# Nanobody variants against an Olsenella GIY-YIG catalytic domain protein

A proline in a glycine-rich loop marked this site on the GIY-YIG catalytic domain protein from Olsenella. Just beyond it lay a helix bearing several glutamates. All structures and effects on binding were computed with a model, and none was measured.

Target sequence: MPEAEPSAGQKGRPVSGESAPKPRTYYVYVLECEDGSLYSGITTDVVRRLREHLSQRPPGARYTQRHRPVGLRGLWACEGRSPACRLEWRLHHASRPQKLELLAAPELAGGEWGPVGKEERLVLWEEAVVPTGA

Starting nanobody: QVQLQESGGGLVQPGGSLRLSCAASGFTFSSHTMYWVRQAPEKGLEWVSTISLGSGDIYYKDSVKGRFTVSRDNAKNTLYLQMNSLKPEDAAQYYCATLMRISGRLDRYRGQGTQVTVSS

Numbering runs sequentially along each chain, without an antibody scheme. In the starting complex, binder W47 and Y59 packed against that proline, P115, while binder T50 hydrogen-bonded to its backbone. CDR1 and CDR2 met target E120 and E119, and CDR3 reached target Y27, L124 and E127. Each candidate was made from and compared with the template, the best design up to that point.

## R101Y and R108E

Mutating CDR3 with R101Y and R108E decreased predicted affinity, and the template was kept. Binder R101 had formed a salt bridge with target E127, while binder R108 had rested against target T25 and A77. The candidate could not be placed reliably. Losing the bridge and adding negative charge at a largely acidic site were plausible causes, but their effects could not be separated.

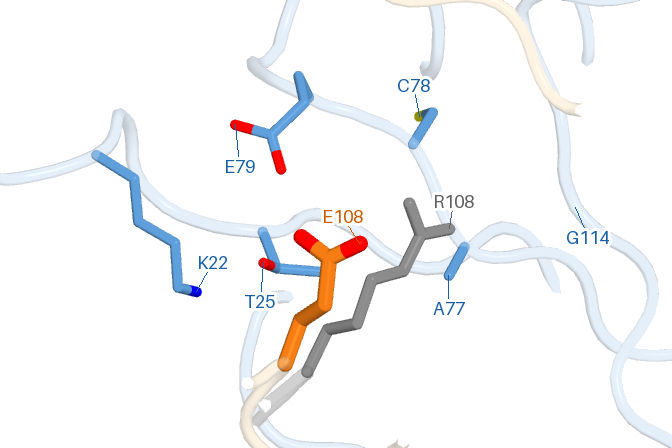
R108E is shown near target T25, A77 and E79, with the old side chain gray, the new one orange and target residues blue. Here and below, any dashes link polar atoms that lie close in one sampled model; the description keeps to bonds found in a majority of the models.

## L53G and G54D

Predicted affinity increased with the CDR2 pair L53G and G54D, and this candidate became the template. Binder L53 had packed against target E119. In the shifted pose, G53 took over the backbone hydrogen bond to E119 from position 54. Glycine's flexibility may have helped the loop settle, even though D54 brought a like charge near E119 and binder R105 lost its packing against target D45.

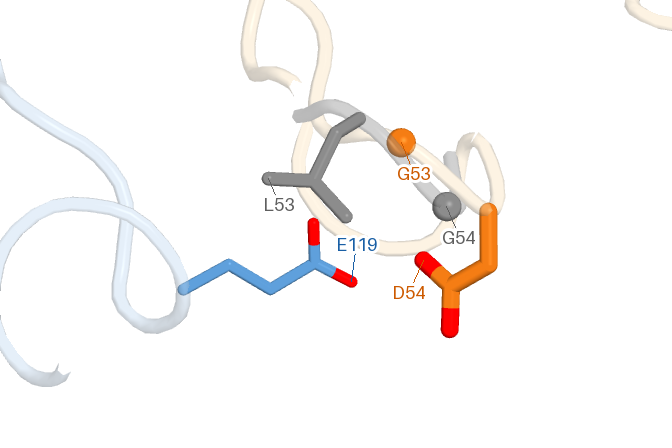
L53G and G54D are shown beside target E119.

## S52R

S52R, in CDR2, sharply decreased predicted affinity and was dropped. The serine had only grazed target E119, and the arginine candidate had no dependable pose. Although positive charge might seem suited to the nearby glutamates, there was probably too little room for so long a side chain.

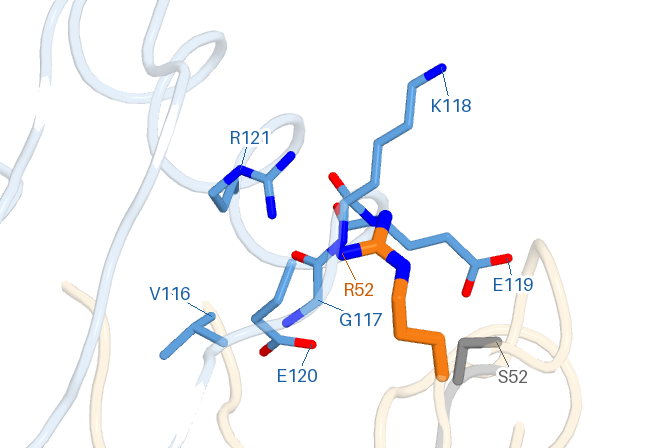
S52R is laid onto the template's pose, beside target V116 through R121.

## L99R

A large decrease in predicted affinity followed L99R in CDR3, so leucine stayed. It had packed against target E120, yet arginine yielded no credible complex in which to pair with that acid. The position probably needed a compact, nonpolar residue, since partly burying a charge is costly.

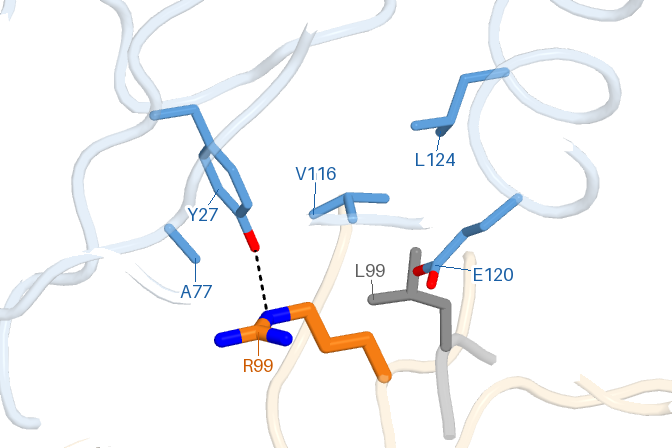
L99R is shown among target Y27, V116, E120 and L124.

## Y35P and R108V

Combining Y35P in CDR1 with R108V in CDR3 decreased predicted affinity, and neither was retained. Binder Y35 had lightly touched target P115, V116 and E120, whereas proline made no lasting contact. Binder V108 packed against target T25, replacing the salt bridge that R108 made with target E79 in this template.

The pose moved, and binder W47 and T50 lost their hold on target P115. New packing of binder W47 against target A77 and binder L99 against target V116 apparently did not compensate. Either mutation could have been responsible.

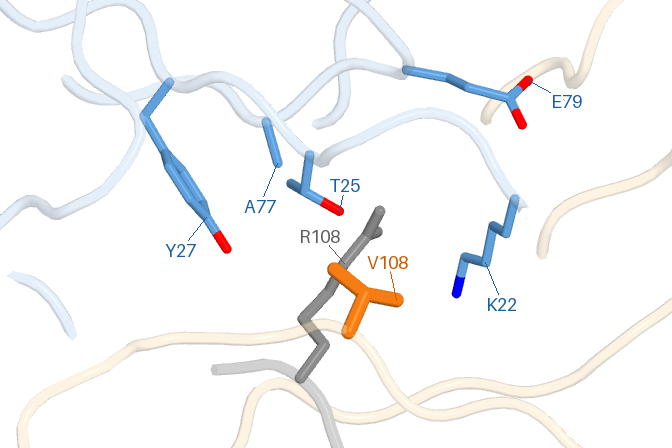
R108V is shown with target T25, Y27, A77 and E79.

## S31L

The CDR1 mutation S31L decreased predicted affinity and was set aside. Serine had brushed target E119, while leucine found no stable partner. The pose shifted, bringing binder L99 against target V116. An unpaired hydrophobic side chain may have been unfavorable, though the contacts offered little explanation.

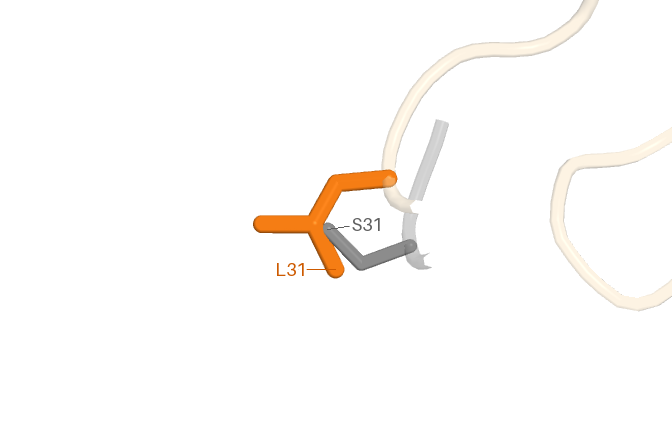
S31L is shown with no target residue close enough to draw.

## D57E

With D57E in CDR2, predicted affinity increased, and the mutation entered the template. Aspartate had scarcely reached target K118. Glutamate packed against target G117 and K118 and hydrogen-bonded to the K118 backbone. Because the charge was unchanged, the benefit probably came from the reach of the extra methylene group.

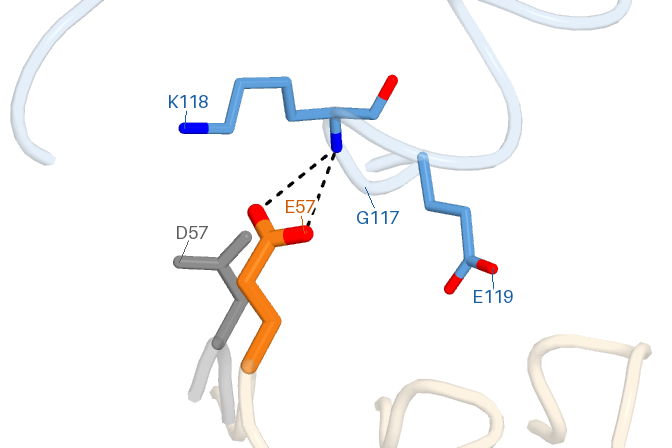
D57E is shown beside target G117, K118 and E119.

## D107P

Predicted affinity decreased steeply with D107P in CDR3, leaving the template as it was. A faint contact with target Y27 disappeared, and binder T33 gained a backbone hydrogen bond to target E120. These changes did not explain so large a loss. Proline may have strained the loop beside binder L106, whose backbone had bonded to Y27 in the starting complex.

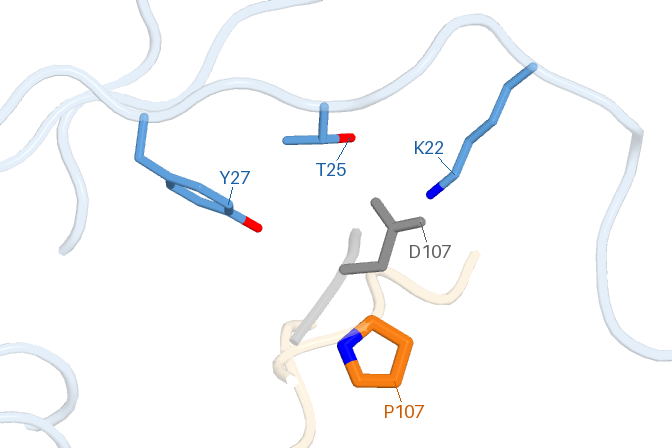
D107P is shown near target K22, T25 and Y27.

## E57Y

E57Y in CDR2 greatly decreased predicted affinity, so glutamate was kept. It had fitted against target G117 and K118, and no trustworthy pose emerged with tyrosine. A bulky, neutral ring probably could not reproduce the flexible carboxylate's bond to the K118 backbone.

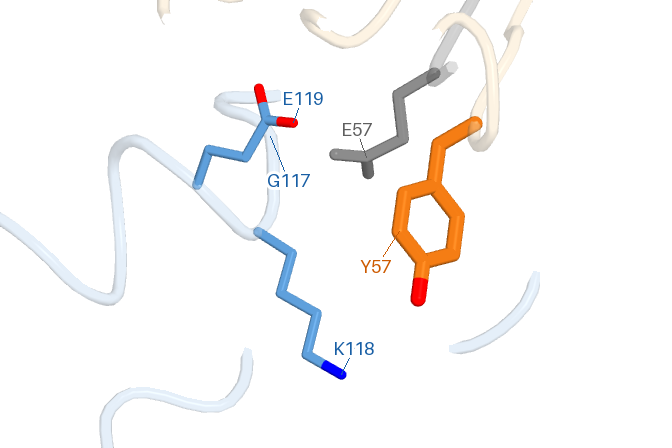
E57Y is shown with target G117, K118 and E119.

## M100L

The CDR3 mutation M100L increased predicted affinity and was carried forward. Neither methionine nor leucine contacted the target consistently, so the contacts did not account for the gain. An indirect effect on loop shape was possible.

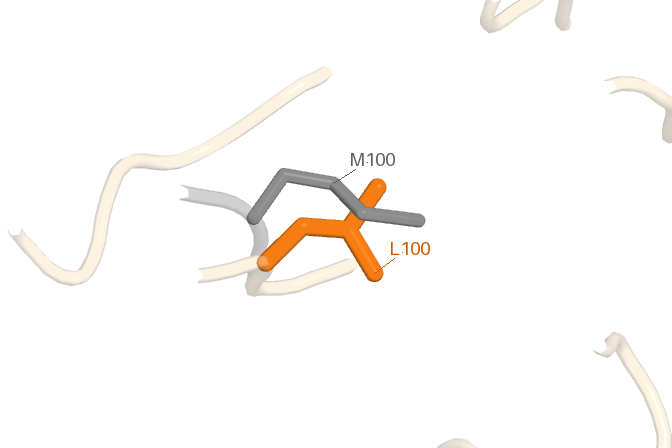
M100L is shown without target residues, as none lay near enough.

## E57H and R108K

Together, E57H in CDR2 and R108K in CDR3 caused a large decrease in predicted affinity and were discarded. No reliable binding pose was found. In the template, binder E57 held target G117 and K118, whereas binder R108 only skimmed target T25, Y27, A77 and C78. That contrast and the E57Y result pointed toward position 57, although R108K was not tested alone.

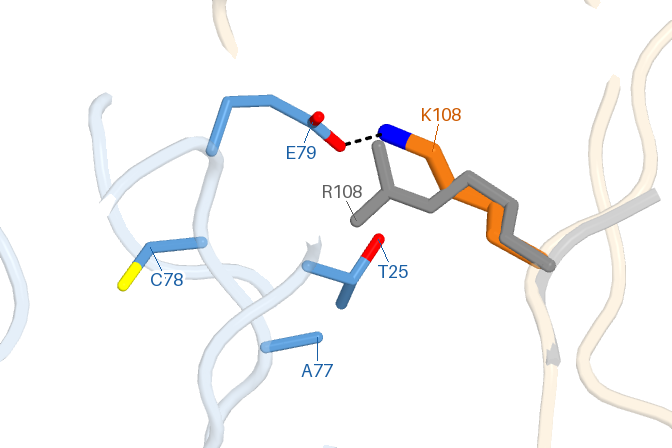
R108K is shown near target T25, A77, C78 and E79.

## D54G

Predicted affinity was essentially unchanged by the CDR2 reversion D54G, and the template kept aspartate. Glycine removed the like charge near target E119 and touched it only lightly, while binder Y59 lost its packing against target P115. Since D54 proved dispensable here, the earlier paired gain probably owed more to L53G.

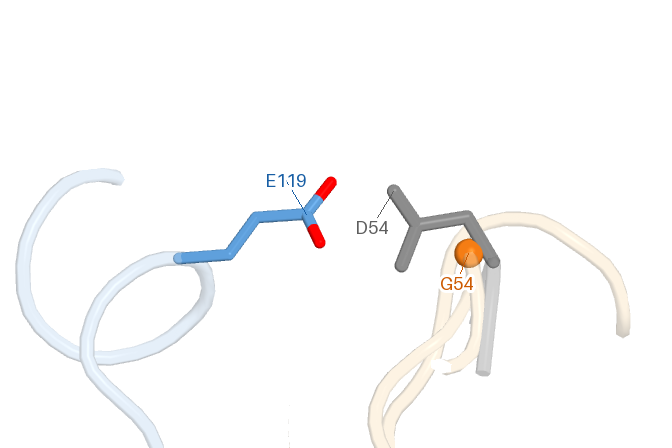
D54G is shown next to target E119.

## H32R and R108L

H32R in CDR1 with R108L in CDR3 left predicted affinity about the same, so the template stood. Binder R32 just reached target E120, where histidine had made no regular contact. Binder L108 replaced arginine's glancing contacts with a backbone hydrogen bond to target T25. Unless the mutations offset each other, position 108 did not need its charge.

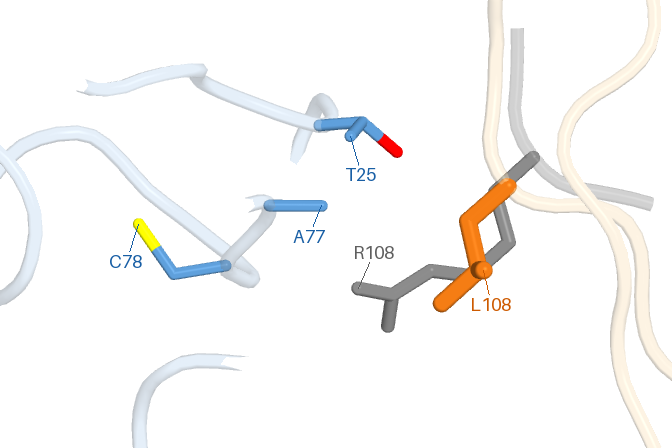
R108L is shown beside target T25, A77 and C78.

## R101G and R108K

The CDR3 pair R101G and R108K strongly decreased predicted affinity and was not adopted. The candidate lacked a convincing pose. Binder R101 had packed against target V47 and formed a salt bridge with target E127, neither of which glycine could reproduce. With binder R108 making only marginal contacts, R101G seemed the likelier cause, although both candidates containing R108K fared badly.

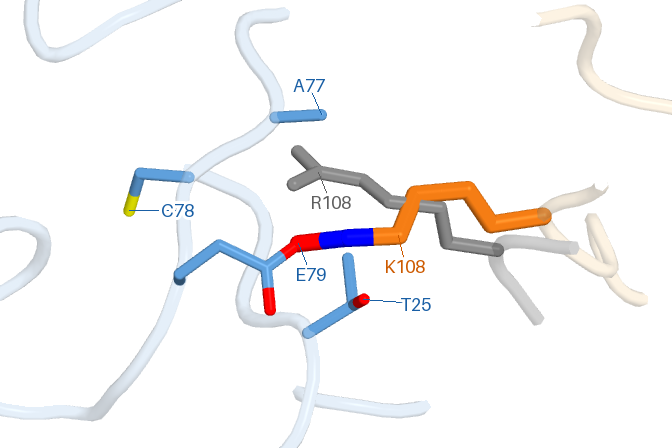
R108K is shown with target T25, A77, C78 and E79.

## T33S, L99I and R108L

Predicted affinity increased when T33S in CDR1 was combined with L99I and R108L in CDR3, and all three joined the template. Binder T33 had hydrogen-bonded to target E120. Serine kept that bond and added one to target E119 and a backbone bond to E120. Binder I99 preserved leucine's packing against target Y27 and also reached target V116, while L108 only brushed target K11, T25 and Y27.

Elsewhere, binder Y35 gained packing against V116 and a hydrogen bond to the target G117 backbone, and binder S52 settled against target K118. Binder W47 lost packing with target G111 and W113, as did binder E57 with G117. A closer fit around the start of the helix may have outweighed those losses, but no single mutation could be credited.

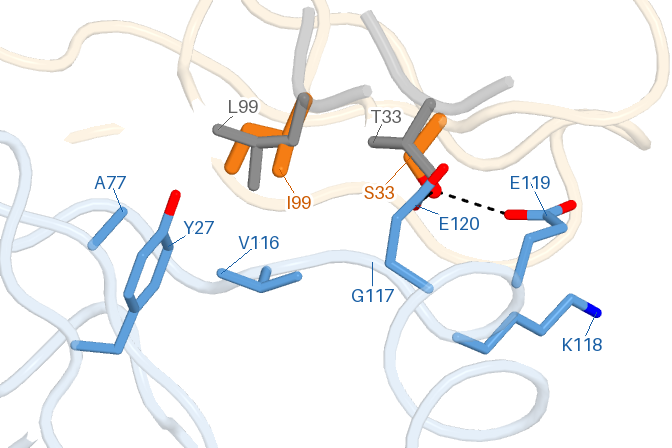
L99I and T33S are shown among target Y27, V116, E119 and E120.

## S33H

S33H in CDR1 brought a large decrease in predicted affinity, and serine remained. Its hydrogen bonds to target E119 and E120 gave way to a complex that could not be modelled with confidence. The imidazole ring was probably too large for a space that had accepted threonine and serine.

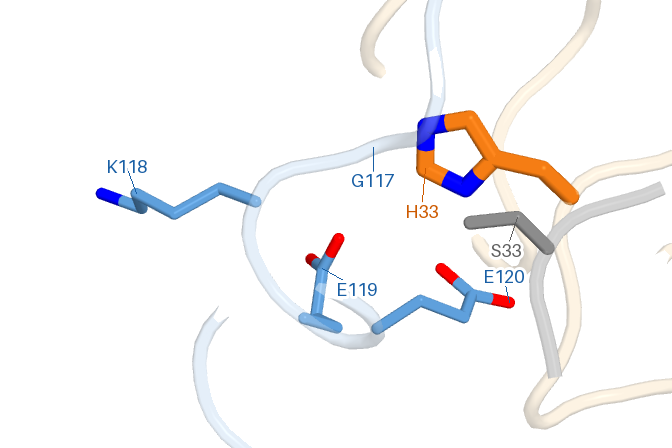
S33H is shown beside target G117 through E120.

## The best design: T33S, L53G, G54D, D57E, L99I, M100L and R108L

The best design had far higher predicted affinity than the start, and its interface was modelled with confidence.

Final sequence: QVQLQESGGGLVQPGGSLRLSCAASGFTFSSHSMYWVRQAPEKGLEWVSTISGDSGEIYYKDSVKGRFTVSRDNAKNTLYLQMNSLKPEDAAQYYCATILRISGRLDLYRGQGTQVTVSS

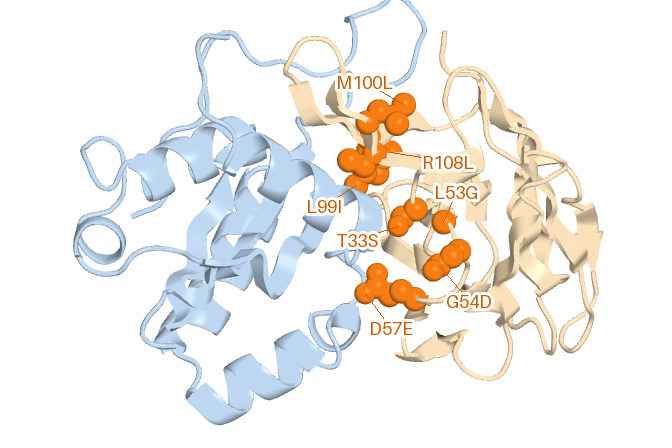
The whole final complex is shown with the target pale blue, the binder pale orange and side chains that differ from the start as orange spheres.

## What the predictions favored

The modelled interface rested on aromatic binder residues W47 and Y59 against target E107 and P115, supported by binder T50 and K65. Binder L106 lay against target Y27, V46 and L124. None of these binder positions was varied, so their importance was inferred from contacts alone.

Along target K118 to E120, the predictions favored small binder residues: serine at 33 and 52, and probably glycine at 53. Binder position 57 did best with glutamate, which reached the K118 backbone and, in the final complex, formed a salt bridge with target R121. In CDR3, the preference was for a branched hydrophobic residue at 99 facing target Y27 and V116, leucine at 100, and probably arginine at 101 opposite target E127. Binder positions 32, 54 and 108 tolerated some change.

The predictions disfavored bulky replacements at binder positions 31, 33 and 52, rings at 57, and proline at 107 and possibly 35. Despite the nearby target glutamates, they also disfavored arginine at 52 or 99, where fit appeared to matter more than complementary charge.